Side-chain chemistry at the interface of a minibinder with YbeY

The site considered here on endoribonuclease YbeY from the Parcubacteria group poses a problem of mixed chemistry. Aromatic and aliphatic side chains lie among charged and hydrogen-bonding groups, spread over helix, strand and loop, and a 78-residue minibinder must meet them mainly with its second and third helices. All structures and binding outcomes described here are computed, not measured.

Target sequence: MASIGLEGERLGRLAKEALVFLGQKDSYIEVNLVNGSVMKSLNARFRGKNQTTNVLSFGASKVFPKLPKKAKKFLGEVYLDPAYIKSRGENLEHLLIHGLLHLLDFSHERYDDRIKMERLENKLLKWQKIKS

Starting binder sequence: MTDEELLAQLDKLQEEVEAAKIAPSHRHKARQLIQVGRDMVAQGRPAEDVQQLIDVAKKYFKLTKKEAEELGGYGLDN

Backbone model:
């Protein structure tokens, strides 16, 4: 239980740092660490799949053409199941960054942006390891 | 925590969501999260799992209220 709270704080900091690196310091996301039972329920409700998964991300409402000067932009949420991710040999930080980039890119055409997303993921992960 | 206490939390949250001045799409999402919680209770899920879901829903609602305040009413009628 305590380790989930500390991991959540660390991942929240990673998300904030990633957004700053991407020139998005006035944006934020919500990072939630959940267990498989909760993840399965979310996946069933929002994706129609009666099973758990490693990551779910949900974009917030589209922002209108002009924001007030001091508004922070909520991009949406990323849900992660750390135990499931570990059991599959996957990387928790990588999946967070992947989910974050999808929230930034949810309006893009898949054609050109997919390749750039993968390169940006690698840059962010490399940058994060140097800073740590 | 009993099922009745969990459902009371969900009912109170629903009342707050319906009364809040937030974007319609965010209200819809908040309603769906609350329904997940109710479904989990009906399915006999452990109280701590339902509570984790309730906490998720509360956190989401709080963020939508914060966004609405920062937008000063922009887009809330969509």
């Amino acid at each position: 239980m305590a380790s989930i709270g500390l991991e959540g704080e660390r991942l929240g900091r990673l998300a904030k740092e990633a957004l700053v690196f991407l020139g998005q310091k006035d944006s934020y996301i919500e990072v939630n660490l959940v267990n498989g039972s909760v993840m399965k329920s979310l996946n069933a409700r929002f994706r129609g799949k009666n099973q758990t998964t490693n990551v779910l991300s949900f974009g917030a409402s589209k922002v209108f053409p002009k924001l007030p000067k001091k508004a922070k932009k909520f991009l949406g949420e990323v849900y992660l199941d750390p135990a499931y991710i570990k059991s599959r040999g996957e990387n928790l930080e990588h999946l967070l960054i992947h989910g974050l980039l999808h929230l930034l890119d949810f309006s893009h055409e898949r054609y050109d942006d997919r390749i750039k997303m993968e390169r940006l993921e690698n840059k962010l992960l490399k940058w994060q390891k140097i800073k740590s | 925590m009993t099922d009745e206490e969990l459902l009371a939390q969900l009912d109170k949250l629903q009342e707050e969501v319906e009364a809040a001045k937030i974007a319609p799409s965010h209200r819809h999402k908040a309603r769906q999260l609350i329904q997940v919680g109710r479904d989990m209770v009906a399915q006999g899920r452990p109280a701590e799992d339902v509570q984790q879901l309730i906490d998720v829903a509360k956190k989401y609602f709080k963020l939508t209220k914060k966004e609405a305040e920062e937008l000063g009413g922009y887009g809330l009628d969509n």

Each step introduces one or more mutations into the template, meaning the best design so far, and is compared with it. Mutations always refer to the binder.

Step 1. Think of K29I/D39R as a large downgrade to predicted binding. In helix 2 of the template, K29 lies against target F46 and forms a salt bridge with target E77, while binder D39 only grazes target R45. The variant cannot be placed reliably on the target. A lost salt bridge and repulsion between arginines are both plausible causes, and this step cannot separate them.

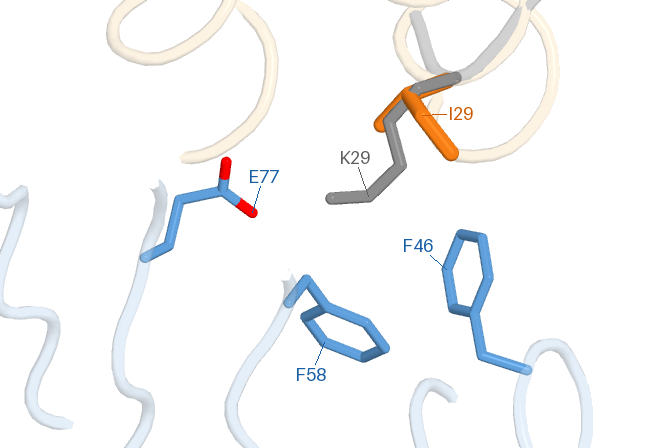
K29I overlaid on the template's pose, with the old side chain gray, the new one orange, and target F46, F58 and E77 blue. These views use one predicted model apiece and draw its polar contacts as dashes; some don't hold up in repeat predictions, and the text doesn't count them.

Step 2. The predicted interface for K29L is likely far worse than that of the template. No dependable binding arrangement emerges. Leucine offers nonpolar surface to target F46 but cannot pair with target E77, which suggests that hydrophobic contact alone is insufficient here.

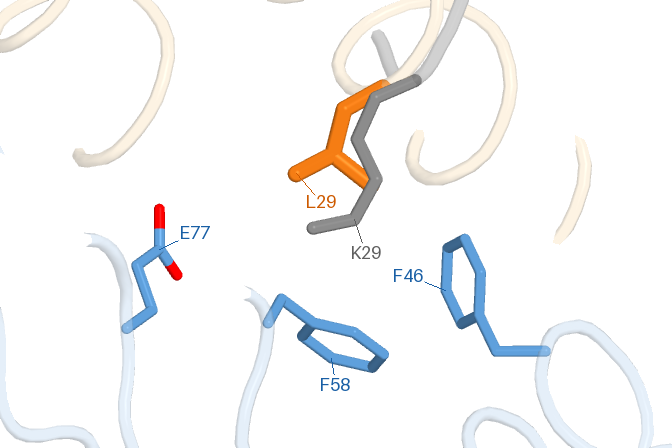
K29L beside target F46, F58 and E77.

Step 3. K29Q is flagged in the predictions as probably looser than the template. The penalty is smaller than for leucine, although the pose is again uncertain. Glutamine is polar but uncharged, so the likely inference is that polarity only partly substitutes for a positive charge facing target E77.

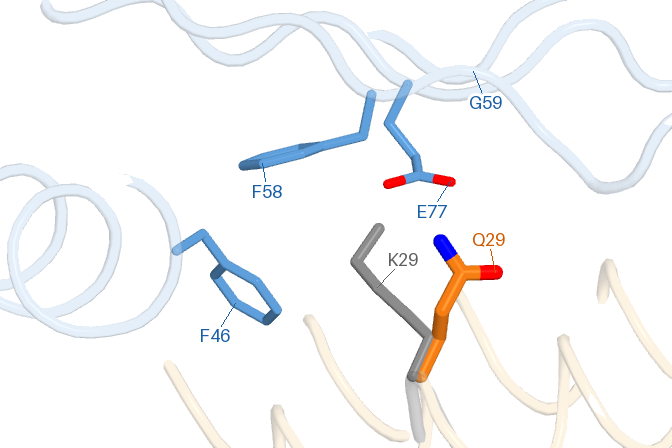
K29Q overlaid on the template's pose, with target F46, F58, G59 and E77.

Step 4. Think of L33V as a large downgrade to expected binding. Binder L33, a helical turn beyond K29, also rests on target F46, and the variant has no well-defined pose. Valine is shorter and less suited to a helix, so it may fail to reach the ring or may unsettle helix 2.

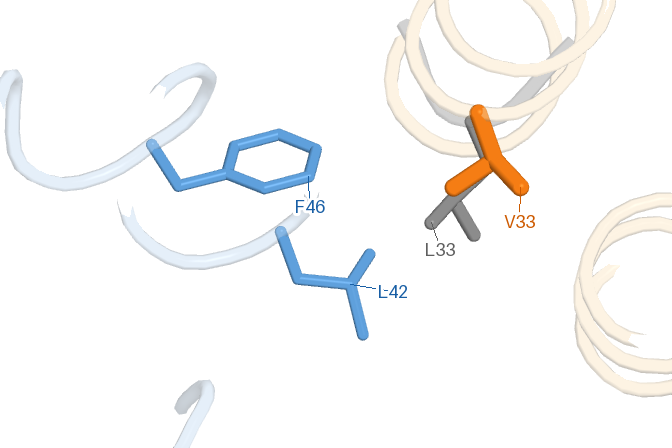
L33V beside target L42 and F46.

Step 5. The modelled interface for Q32D is likely better than that of the template. Binder Q32 contacts target F46; aspartate keeps that contact and also meets target R45, forming a salt bridge. The new charge pair probably explains the gain, which comes even though binder D49 stops packing against target S37. Q32D is carried forward.

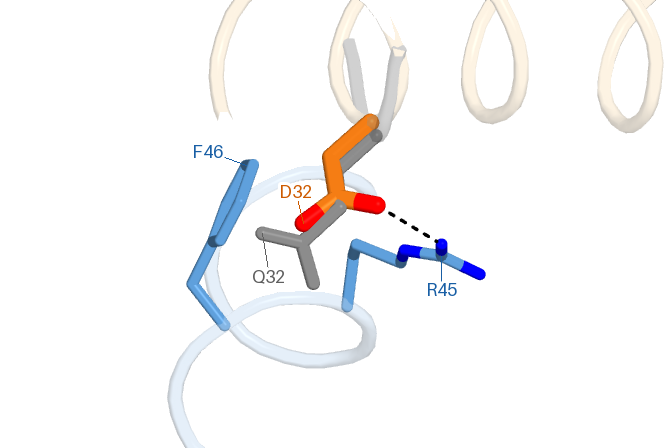
Q32D beside target R45 and F46.

Step 6. V56S is flagged in the predictions as probably much looser than the template. Binder V56, in helix 3, sits against N32 and Y79 on the target's strands. With serine, no trustworthy complex is obtained, perhaps because a small polar side chain covers the tyrosine ring poorly.

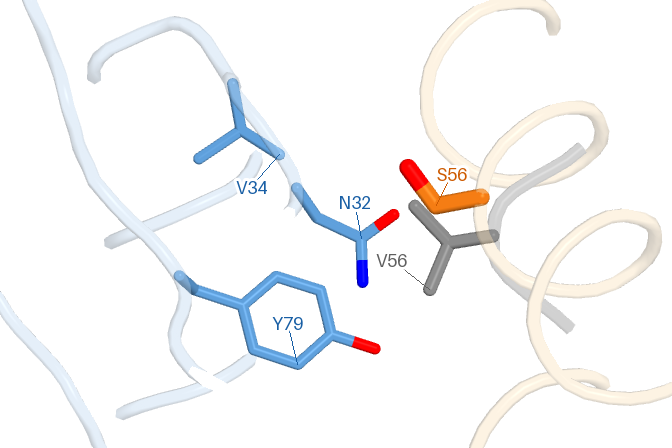
V56S beside target N32, V34 and Y79.

Step 7. Think of D49V/G75S as a large downgrade to computed binding. Binder D49 hydrogen-bonds to target N35 and S37, whereas binder G75 lies in a loop with no persistent target contact. The variant's placement is unresolved. Valine's inability to make those bonds is the simpler explanation, but an effect of replacing the flexible glycine cannot be excluded.

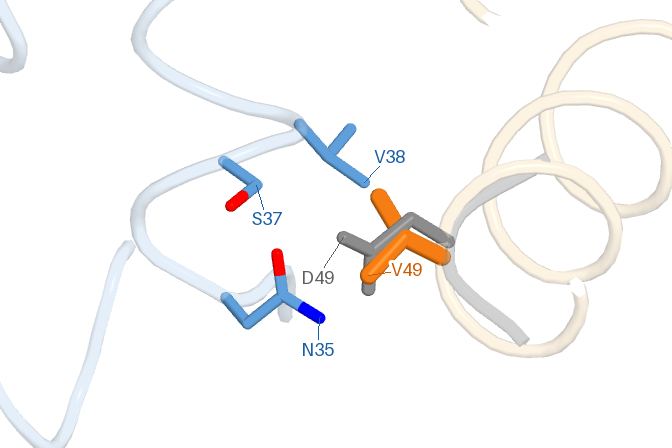
D49V beside target N35, S37 and V38.

Step 8. The predicted interface for E67I is likely better than that of the template. Both side chains reach target F74 from helix 3, but isoleucine presumably suits the aromatic ring better than a carboxylate does. Elsewhere, binder D49 regains its packing with target S37, binder Y60 leaves target F74, and binder E70 loses a hydrogen bond to the backbone of target K72. E67I joins Q32D in the template.

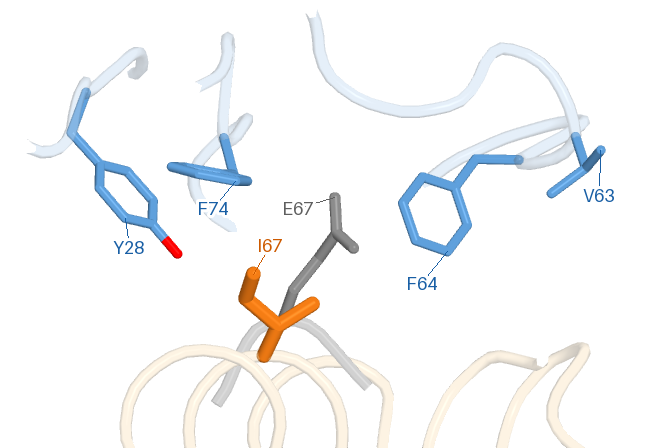
E67I beside target Y28, V63, F64 and F74.

Step 9. L63K is flagged in the predictions as probably looser than the template. Binder L63, in helix 3, touches target Y28, E30 and F74. Lysine keeps the aromatic neighbours but loses contact with E30, despite their opposite charges. The position appears to prefer a branched nonpolar side chain.

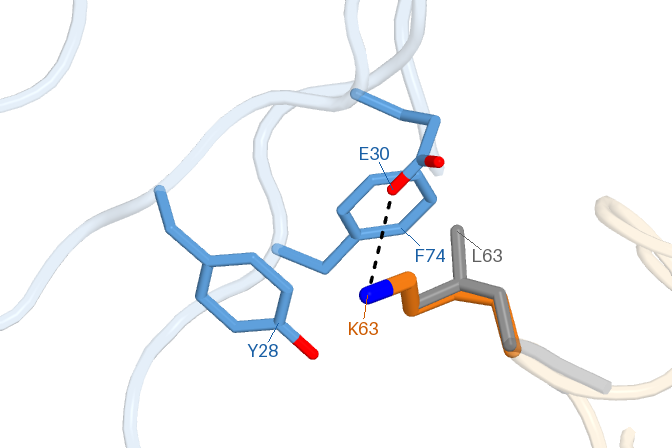
L63K beside target Y28, E30 and F74.

Step 10. Think of D49Y as a downgrade to predicted binding. Near the start of helix 3, tyrosine lies against target N35 and S37 but lacks aspartate's hydrogen bonds to them. Binder M40 gains contact with target V38, while binder R45 approaches the like-charged target K40. Together with the valine variant, this suggests that position 49 needs its hydrogen bonds more than added bulk.

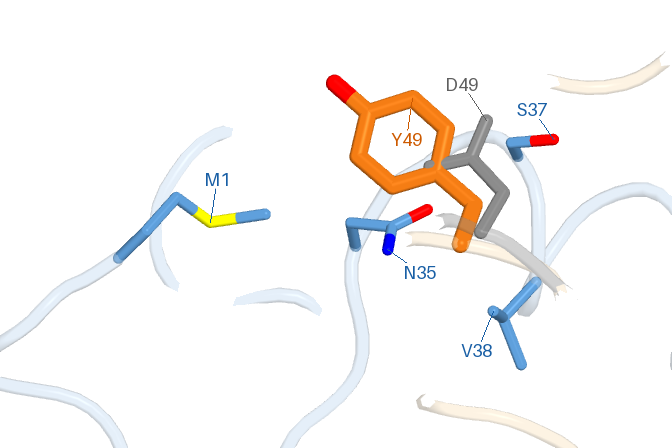
D49Y beside target M1, N35, S37 and V38.

Step 11. The computed interface for Q52L/L53F is likely worse than that of the template. In helix 3, binder Q52 touches target V34 and V38 and hydrogen-bonds to the backbone and side chain of target N35. Leucine gives up those bonds and the V34 contact. Phenylalanine at 53 settles against target V38 and L42, which L53 only brushes. Binder K59 gains packing with target N32 and binder E70 bonds to target Y28, but binder V36 and M40 leave target S41. Either lost hydrogen bonds or crowding by the larger ring could be responsible.

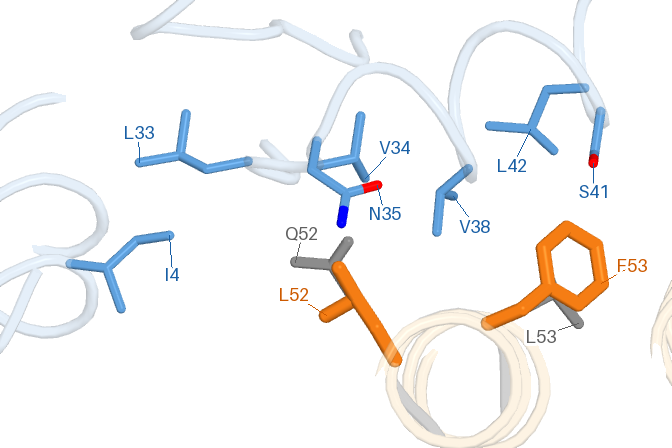
Q52L/L53F among target L33, V34, N35, V38, S41 and L42.

Step 12. V56D is flagged in the predictions as probably much looser than the template. It replaces the valine resting on target Y79 with a carboxylate, which is costly to remove from water, and no reliable pose results. Serine and aspartate thus both point to a need for nonpolar surface here.

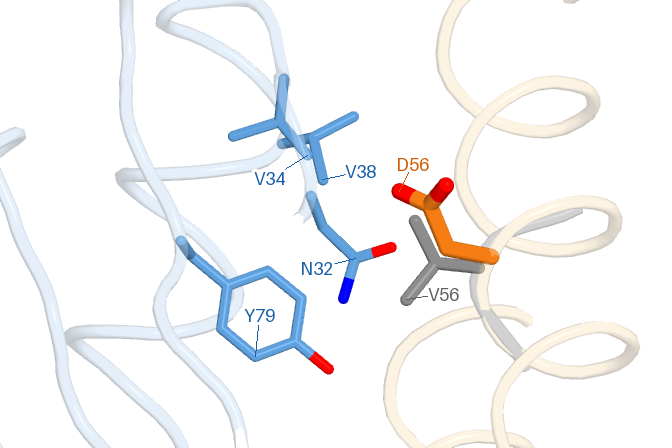
V56D overlaid on the template's pose, with target N32, V34, V38 and Y79.

Step 13. Think of H26W/K29I as a downgrade to expected binding. Binder H26, in helix 2, touches target F64; tryptophan adds target L67 and a hydrogen bond to the backbone of target P65. Isoleucine at 29 exchanges target F58 and the E77 salt bridge for target V63 and P65. Binder S25 and Y60 also engage this stretch, while binder Q35, V36 and M40 lose contacts with the target helix. The interface seems to shift, with the new contacts failing to repay those lost.

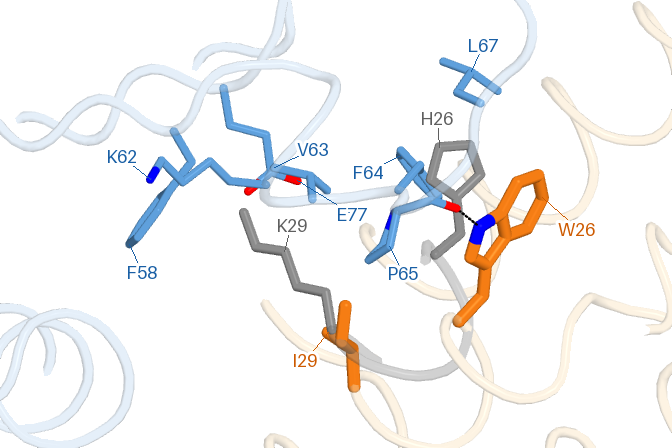
H26W/K29I among target F58, V63, F64, P65, L67 and E77.

Step 14. The modelled interface for L71W is likely about equal to that of the template. Binder L71, late in helix 3, touches target P68, and tryptophan extends to target F64 and L67 as well. The contacts do not explain why this wider coverage brings no benefit. The template keeps leucine.

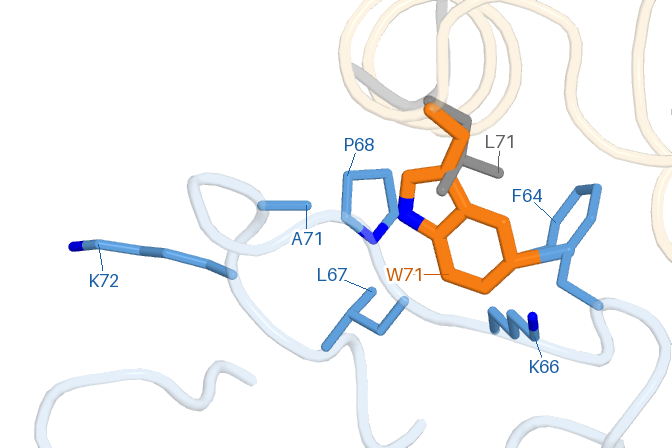
L71W beside target F64, L67 and P68 and their neighbours.

Step 15. Q35E is flagged as probably indistinguishable from the template in predicted binding. Either side chain lies against target R45 from helix 2. A salt bridge to that arginine appears, but it comes from binder D39. With binder D32 already available as a partner, further negative charge may add little. Q35 is retained.

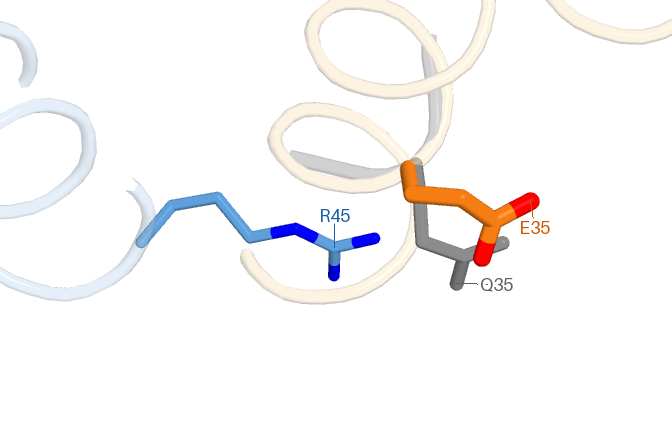
Q35E beside target R45.

Step 16. Think of H26K/R45V as an upgrade to predicted binding. Lysine at 26 gives up histidine's contact with target F64 and only skims target F74. Binder R45, in the loop before helix 3, hydrogen-bonds to target S37 and S41, whereas valine scarcely reaches S37. Binder M40 gains packing against target V38. These changes explain the gain poorly, although removing a bulky cation may let helix 2 seat better. Neither mutation can be credited alone, and both are carried forward.

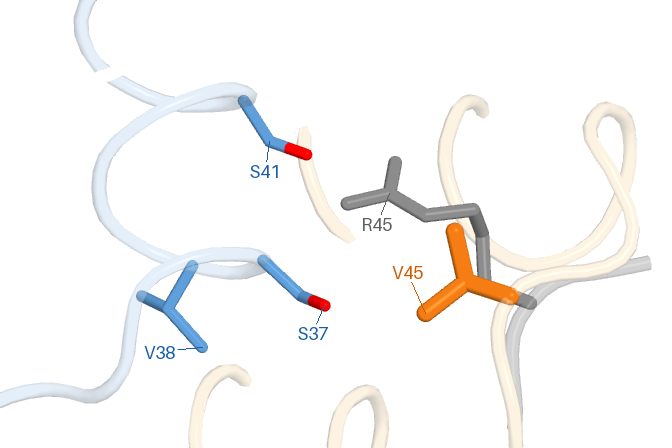
Binder mutation R45V beside target S37, V38 and S41.

Step 17. The predicted interface for K59F is likely far worse than that of the template. From helix 3, binder K59 forms a salt bridge with target E30 and hydrogen-bonds to target N32 and the backbone of target V31. Phenylalanine can supply none of these polar interactions, which probably explains why the variant finds no convincing pose.

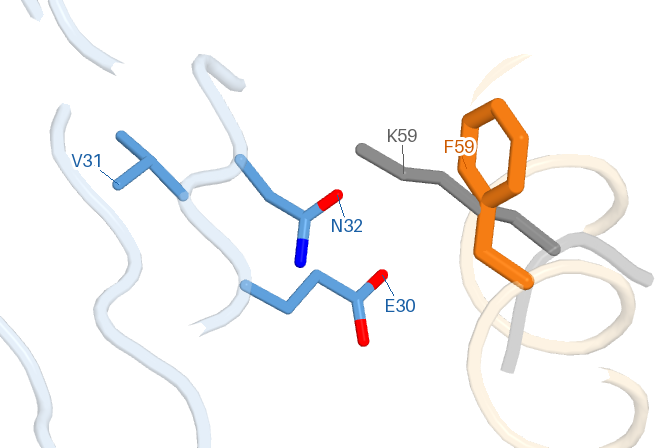
K59F beside target E30, V31 and N32.

The best design in the series is H26K/Q32D/R45V/E67I, which ranks far above the starting binder in predicted binding and has a confidently modelled interface.

Final binder sequence: MTDEELLAQLDKLQEEVEAAKIAPSKRHKARDLIQVGRDMVAQGVPAEDVQQLIDVAKKYFKLTKKIAEELGGYGLDN

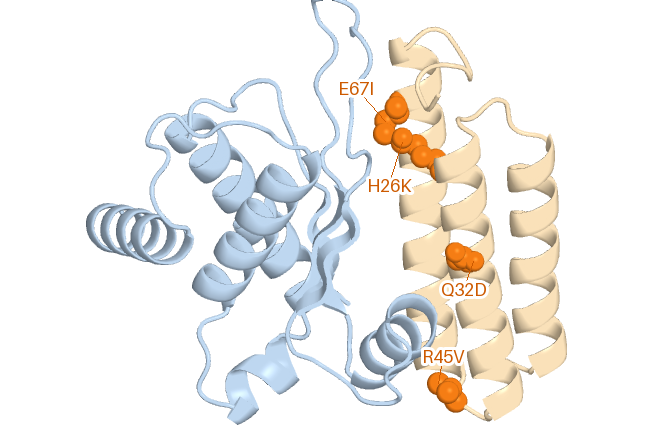
The final complex, with the target pale blue, the binder pale orange, and side chains that differ from the start as orange spheres.

Against this target, the predictions favor a binder that covers the aromatic rings and pairs the charges beside them. On binder helix 2, that means lysine at 29 for target E77, aspartate at 32 for target R45, and leucine at 33 for target F46. On helix 3, they favor nonpolar side chains at 56, facing target Y79, and at 63 and 67, around target F74. The same helix supplies polar anchors: aspartate at 49 for target N35 and S37, lysine at 59 for the target strand from E30 to N32, and probably glutamine at 52 for target N35, although that residue is varied only alongside another. Lysine at binder position 26 and valine at 45 are favored as a pair, for reasons that remain unclear.

The predictions disfavor trading the polar anchors for hydrophobic residues, shortening binder L33, or placing polar or charged groups at position 56 or lysine at 63. More bulk at 71 and more negative charge at 35 bring no expected gain, so additional contacts alone are a poor guide to a better design.